# Reading a nanobody interface with CutA

An aspartate in a loop of the divalent-cation tolerance protein CutA sits where all three binding loops (CDRs) of a nanobody meet this target. Around it lie helices and strands bearing aromatic and acidic side chains.

Target sequence: MSHSWTYTTWPDPDSAEAAAKQLIEEKLCACANVFRGMISVYRWQGKVETAQEAIMVLKTRTDLAPALCERIVALHPHDEPCVLSLPVDTAGSAAGFLDWIDRETRPSS

Starting nanobody: QVQLVESGGGLVQPGGSLRLSCAASGFTIGSHNVTWVRQAPGKGPEWIAVISRTGATLRTDSTKGRFTISRDNAKNTLYLQMTSLKPEDTALYYCAKYRDGPTGIEYRGPGTQVTVSS

The two are predicted to dock like this:
């Protein structure tokens, strides 16, 4: 079983936290970490701007990553949010934690 | 020209209910993710709920399920149904459409005041 972590950015930590709870309830990810106080730097209408955002990182099985991405897009305040999937190195990761991700993303019976 | 105009606020006693409306012109609410935000005096803005262009909804845990976002695409109008209102819900409530890619609000209305007096 391969595992992925999904990097996302959110306009505020409350929307990220609300999404995290819903995504875990739907078993699309095992856990999420929300980081406050991220400084985002980007170009908008020809000018470079800065803003404060939140980061949310989610851990899931790789086979769920596409469904997780689709659901995040559906729940996000932005129409085209930042959602990027990155692979987890199995050999370099704690096996018990990877097994826990598997258990927490199994459909409810 | 895009315009968002909120209405339905007012003075209400604790335990009461209000339905806020946000009428949009110059863009189609049903084609975007649209959001209710509130701002209490002396505090930063607080995200309340979003309804996506597909109709999926998400709401803040801080209101404990007492507020429900909805829309009527034929009227191009967003709603927030508030129940069991508490003094801590006192705030300026406004609807917003966020930018597509970069963070930040692209459009917002002037807001409607909700005051819950104990």

All structures and binding outcomes here are computed predictions, not laboratory measurements. Numbering runs sequentially along each chain, without an antibody scheme. Every substitution is in the binder, and each design is compared with the reference, the best design so far.

## A56F + P102L

A56 in CDR2 grazes target R71 and A74, while P102 in CDR3 rests against target Y42 and W44. Were the binder to carry A56F + P102L, how would it fare?

Likely worse than the reference. F56 lies against target Q22, R71 and L75, while L102 keeps the aromatic contacts and adds a backbone hydrogen bond to target H78. These gains do not explain the decline, and neither substitution can be blamed alone.

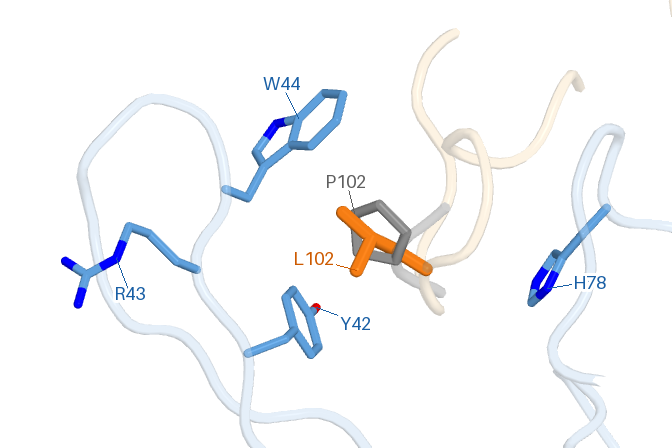
P102L beside target Y42, W44 and H78, with the old side chain gray, the new one orange and target residues blue. Here and below, any dashes link polar atoms that lie close in one sampled model; the text counts only contacts that most of the models share.

## R99A

R99 in CDR3 leans on target W44 and forms a salt bridge with target E49. With R99A, does the binder become less sticky?

Yes, it is predicted to. Alanine still touches W44, but the salt bridge disappears, as do contacts of binder P102 with W44 and binder T103 with target E53. Arginine's charge and reach probably help position the loop.

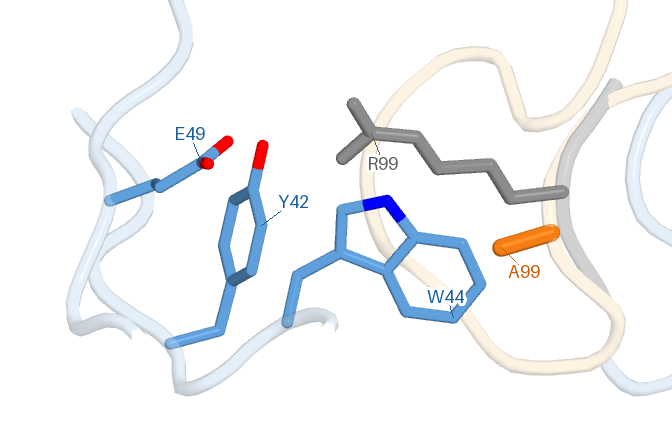
R99A with target Y42, W44 and E49.

## K97E

K97 in CDR3 only brushes target D79. Would the binder bind better or worse after K97E?

Far worse, by prediction. No reliable bound arrangement emerges, so there are no contacts to read. A negative charge replacing a positive one near D79 plausibly causes repulsion.

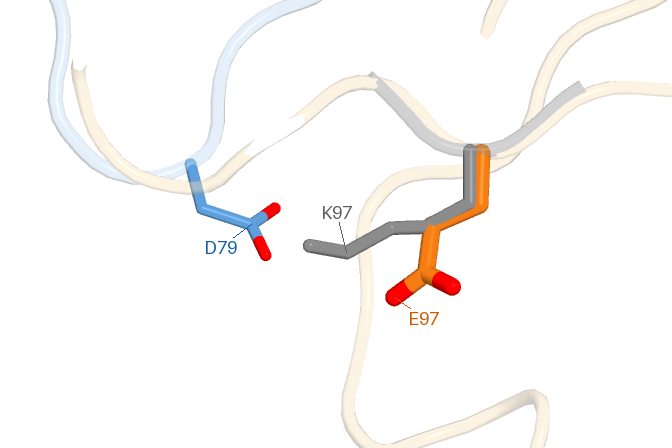
K97E with target D79.

## H32Y

H32 in CDR1 sits against target D79 and hydrogen-bonds to it. How would a binder carrying H32Y fare?

Likely worse than the reference. Tyrosine keeps the contact without the hydrogen bond, and binder R53 loses its bond to the D79 backbone. The larger ring may suit this polar network poorly.

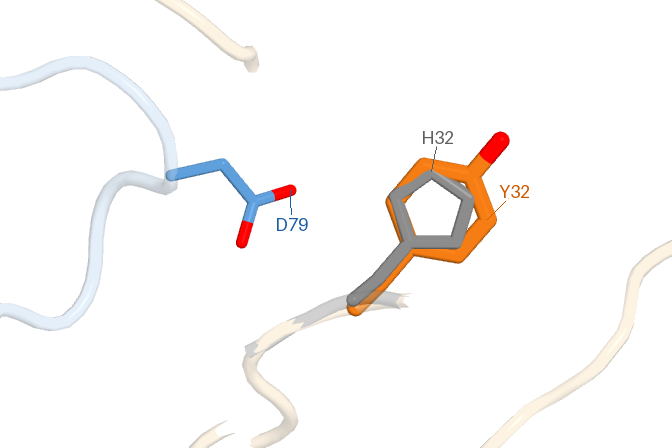
H32Y with target D79.

## A56D + T103S

A56 lies at the edge of target R71 and A74, and T103 in CDR3 contacts target Y42 and E53. With A56D + T103S, does the binder become less sticky?

No, it is predicted to become stickier, and this design replaces the start as the reference. D56 forms a salt bridge with R71. S103 keeps threonine's contacts and hydrogen-bonds to E53 and, through its backbone, to Y42. Either substitution, or both, could supply the gain.

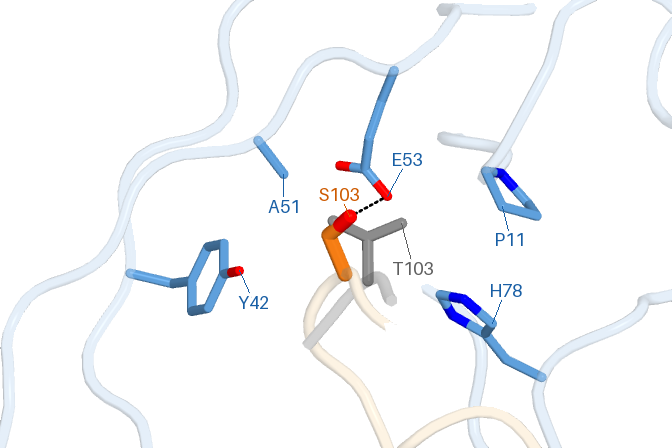
T103S with target Y42, E53 and H78.

## K97N

K97 again makes only glancing contact with target D79. Would binding be better or worse after K97N?

Worse, the prediction says. N97 hydrogen-bonds to D79, and binder Y98 gains a backbone bond there, but binder D61 and R99 lose packing against target K21 and W44, respectively. Together with K97E, this suggests that positive charge is useful here.

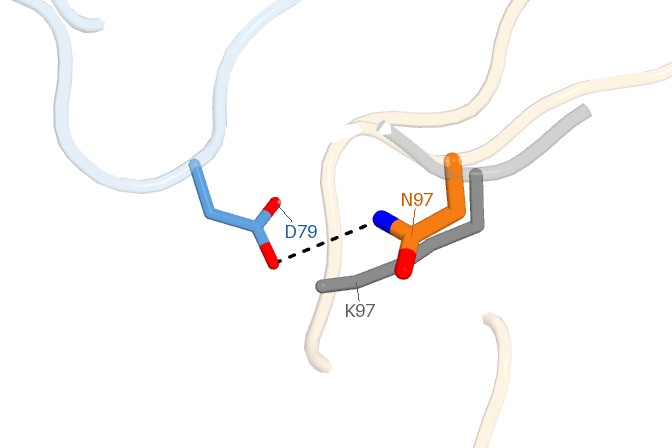
K97N with target D79.

## D56M + R99F

D56 pairs with target R71, while R99 pairs with target E49 and touches target W44. Were the binder to carry D56M + R99F, how would it fare?

Likely far worse than the reference. The binder cannot be placed on the target with confidence. Removing both charged partners is a plausible cause, though this design cannot separate their effects.

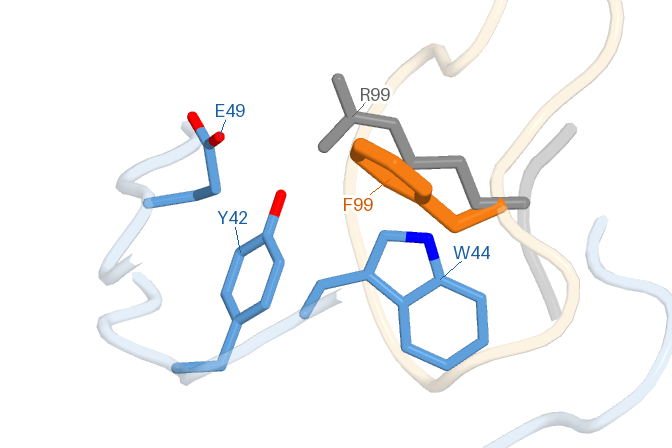
R99F with target Y42, W44 and E49.

## R99L

R99 offers packing to target W44 and a positive charge to target E49. Does R99L make the binder less sticky?

Yes, less sticky in the model. Leucine nestles against target Y42 and W44 but cannot pair with E49, and binder S103 loses its packing against Y42. Hydrophobic contact seems a poor replacement for the salt bridge.

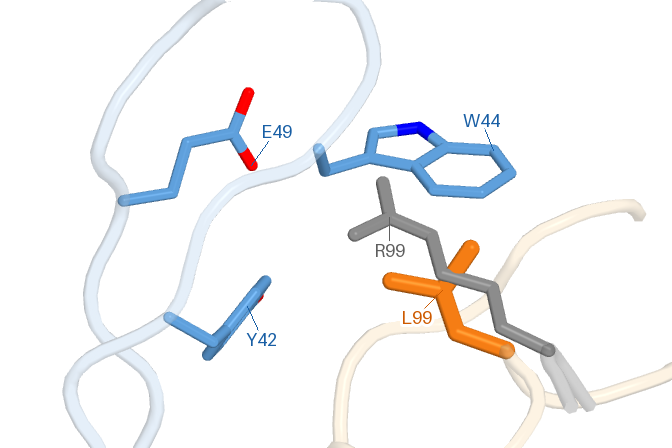
R99L with target Y42, W44 and E49.

## P102G

The ring of P102 lies against target Y42 and W44. Would the binder bind better or worse after P102G?

Neither: predicted binding is similar, and the reference keeps proline. Glycine trades the ring's contacts for a backbone hydrogen bond to target H78, while binder E106 now meets W44. The gains may offset the losses.

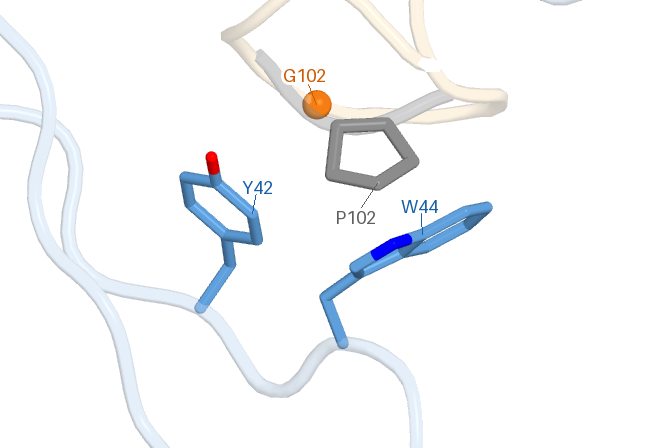
P102G with target Y42 and W44.

## R99F

R99 spans target W44 and E49. How would the binder fare with R99F alone, keeping its D56?

Likely far worse than the reference. Phenylalanine touches W44 but forfeits the salt bridge. Binder P102 also leaves target Y42 and W44, and binder S103 loses its backbone bond to Y42, suggesting that the rigid ring displaces the loop.

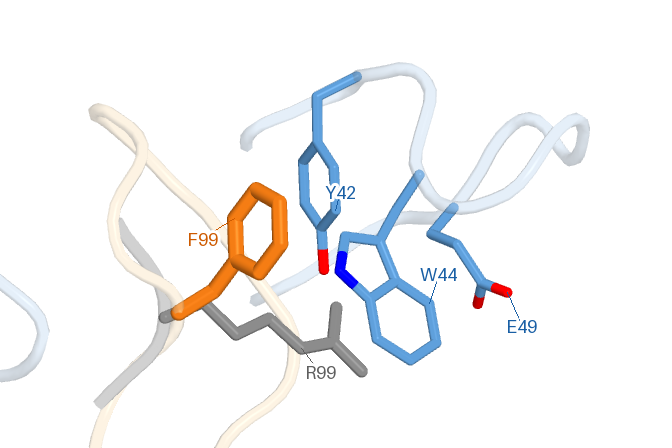
R99F beside target Y42, W44 and E49.

## R99V

The long side chain of R99 reaches both target W44 and E49. With the short, branched valine of R99V, is the binder less sticky?

Yes, it is expected to be. Valine retains only W44, which gains contact with binder E106 and loses it with binder P102. The missing salt bridge, common to every replacement here, is again the likely cost.

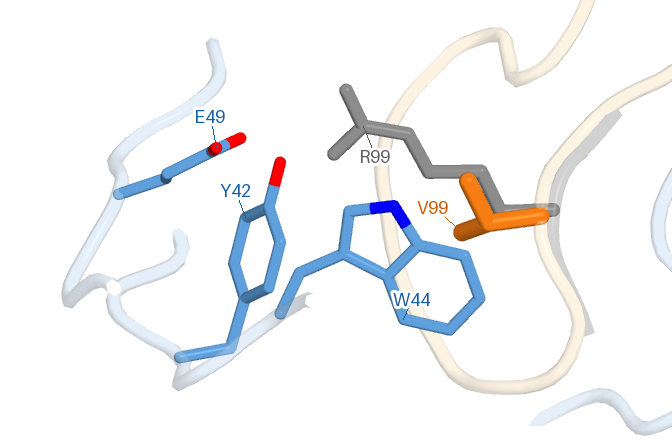
R99V with target Y42, W44 and E49.

## V34L

V34 in CDR1 makes no lasting contact with the target. Would the binder bind better or worse after V34L?

Better, by prediction, so L34 joins the reference. Leucine makes no consistent target contact either, leaving the gain unexplained by the interface. It might improve packing within the nanobody.

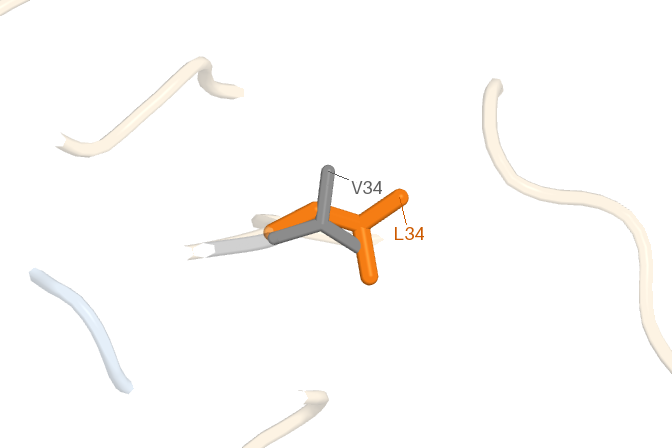
V34L, with no target residue close enough to draw.

## S103G

S103 touches and hydrogen-bonds to target Y42 and E53. Were the binder to carry S103G, how would it fare?

Likely better than the reference, and G103 is carried forward. Its backbone hydrogen-bonds to target E53 and H78. Binder G101 also gains a backbone bond to H78, while binder R99 loses its own. Having no side chain, glycine probably lets the loop settle more comfortably against the target.

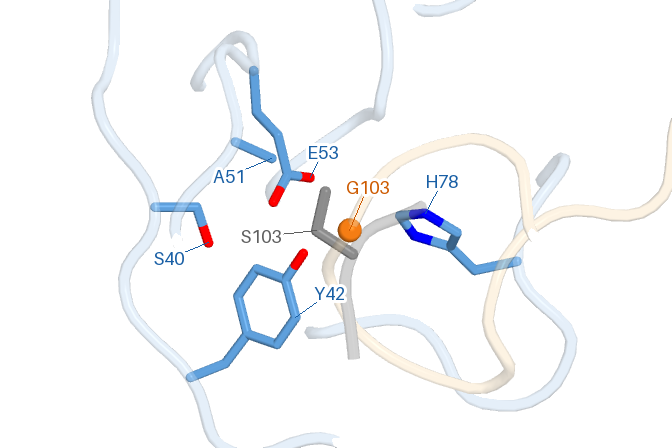
S103G with target Y42, E53 and H78.

## N33D

N33 in CDR1 hydrogen-bonds to the backbone of target H76 and H78, touches target P77, and bonds through its own backbone to target D79. Does N33D make the binder less sticky?

Yes, far less sticky in the prediction. Aspartate keeps the P77 and D79 contacts but loses the bonds to H76 and H78. It lacks asparagine's hydrogen-donating amide and puts negative charge beside D79, and both probably hurt.

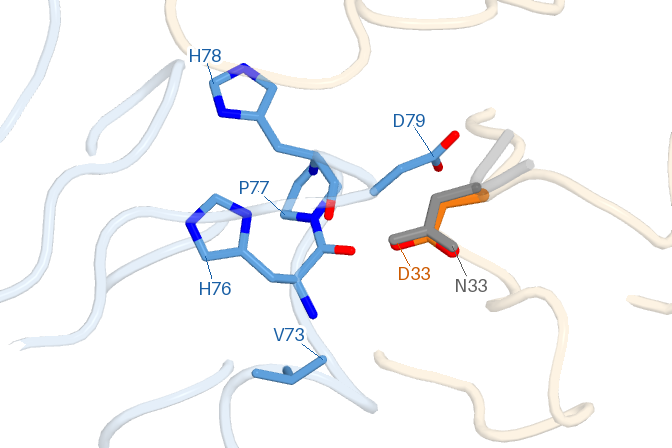
N33D with target H76, P77, H78 and D79.

## G103T

G103 bonds through its backbone to target E53 and H78. Would binding be better or worse after G103T, which restores the starting residue?

Far worse, as modelled. Threonine touches target Y42 and keeps the H78 bond, but the E53 bond goes. Binder D100 also loses its backbone bonds to target D79 and E80, suggesting that the branched side chain shifts the loop.

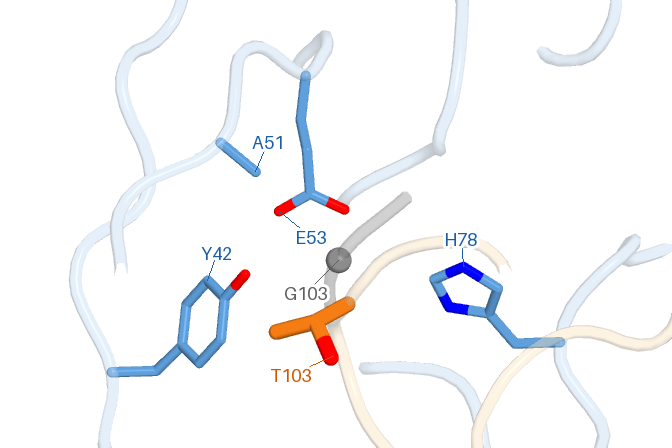
G103T with target Y42, E53 and H78.

## G103N

G103 meets target E53 and H78 with backbone alone. How would a binder carrying G103N fare?

Likely far worse than the reference. Asparagine contacts target P11, A51 and E53 and hydrogen-bonds to target Y42 and Q52. Yet binder D100 again loses its backbone bonds to target D79 and E80, so the new contacts apparently come at the expense of the loop's fit.

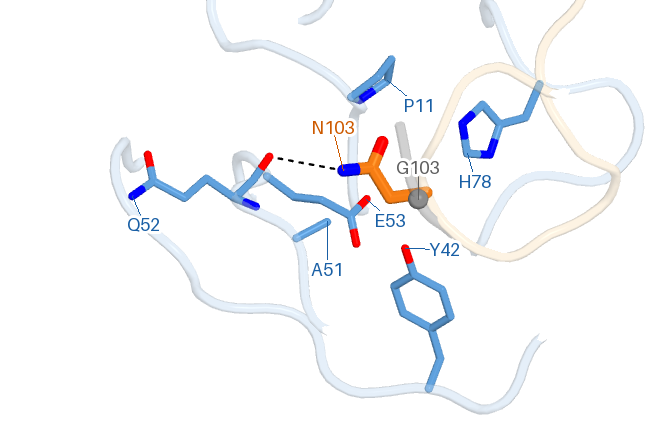
G103N with target P11, Y42, A51, Q52 and E53.

## What CutA wants from a binder

The best design carries V34L + A56D + T103G relative to the start. It is predicted to bind far better, with a confidently modelled interface.

Final sequence: QVQLVESGGGLVQPGGSLRLSCAASGFTIGSHNLTWVRQAPGKGPEWIAVISRTGDTLRTDSTKGRFTISRDNAKNTLYLQMTSLKPEDTALYYCAKYRDGPGGIEYRGPGTQVTVSS

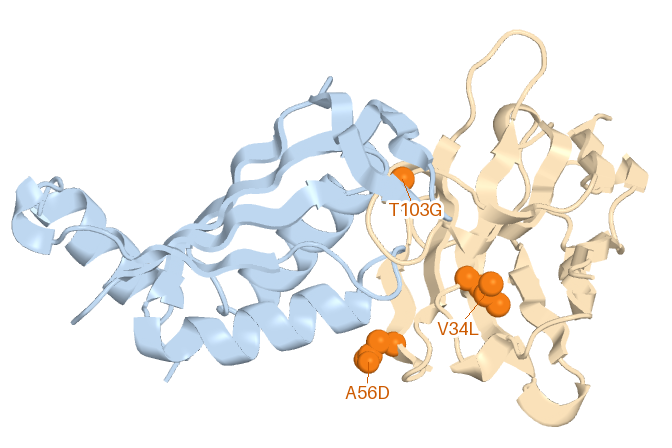
The whole final complex, with the target pale blue, the binder pale orange and side chains that differ from the start as orange spheres.

The predictions favor hydrogen bonds along the target loop from H76 to E80, supplied by binder H32, N33 and R53 and the CDR3 backbone. They also favor complementary charges: binder K97 near target D79, binder R99 against target E49, and possibly binder D56 against target R71, although that substitution is never tested alone. Binder W47 and L58 cover a target helix, and binder Y98 meets target P11, P77 and H78, but these positions are never varied.

Within the binder, glycine is preferred at 103 and leucine over valine at 34, while 102 accepts proline or glycine. The predictions disfavor acids at 33 and 97, tyrosine at 32, hydrophobic replacements at 99 and bulk at 103, even where a larger side chain adds contacts.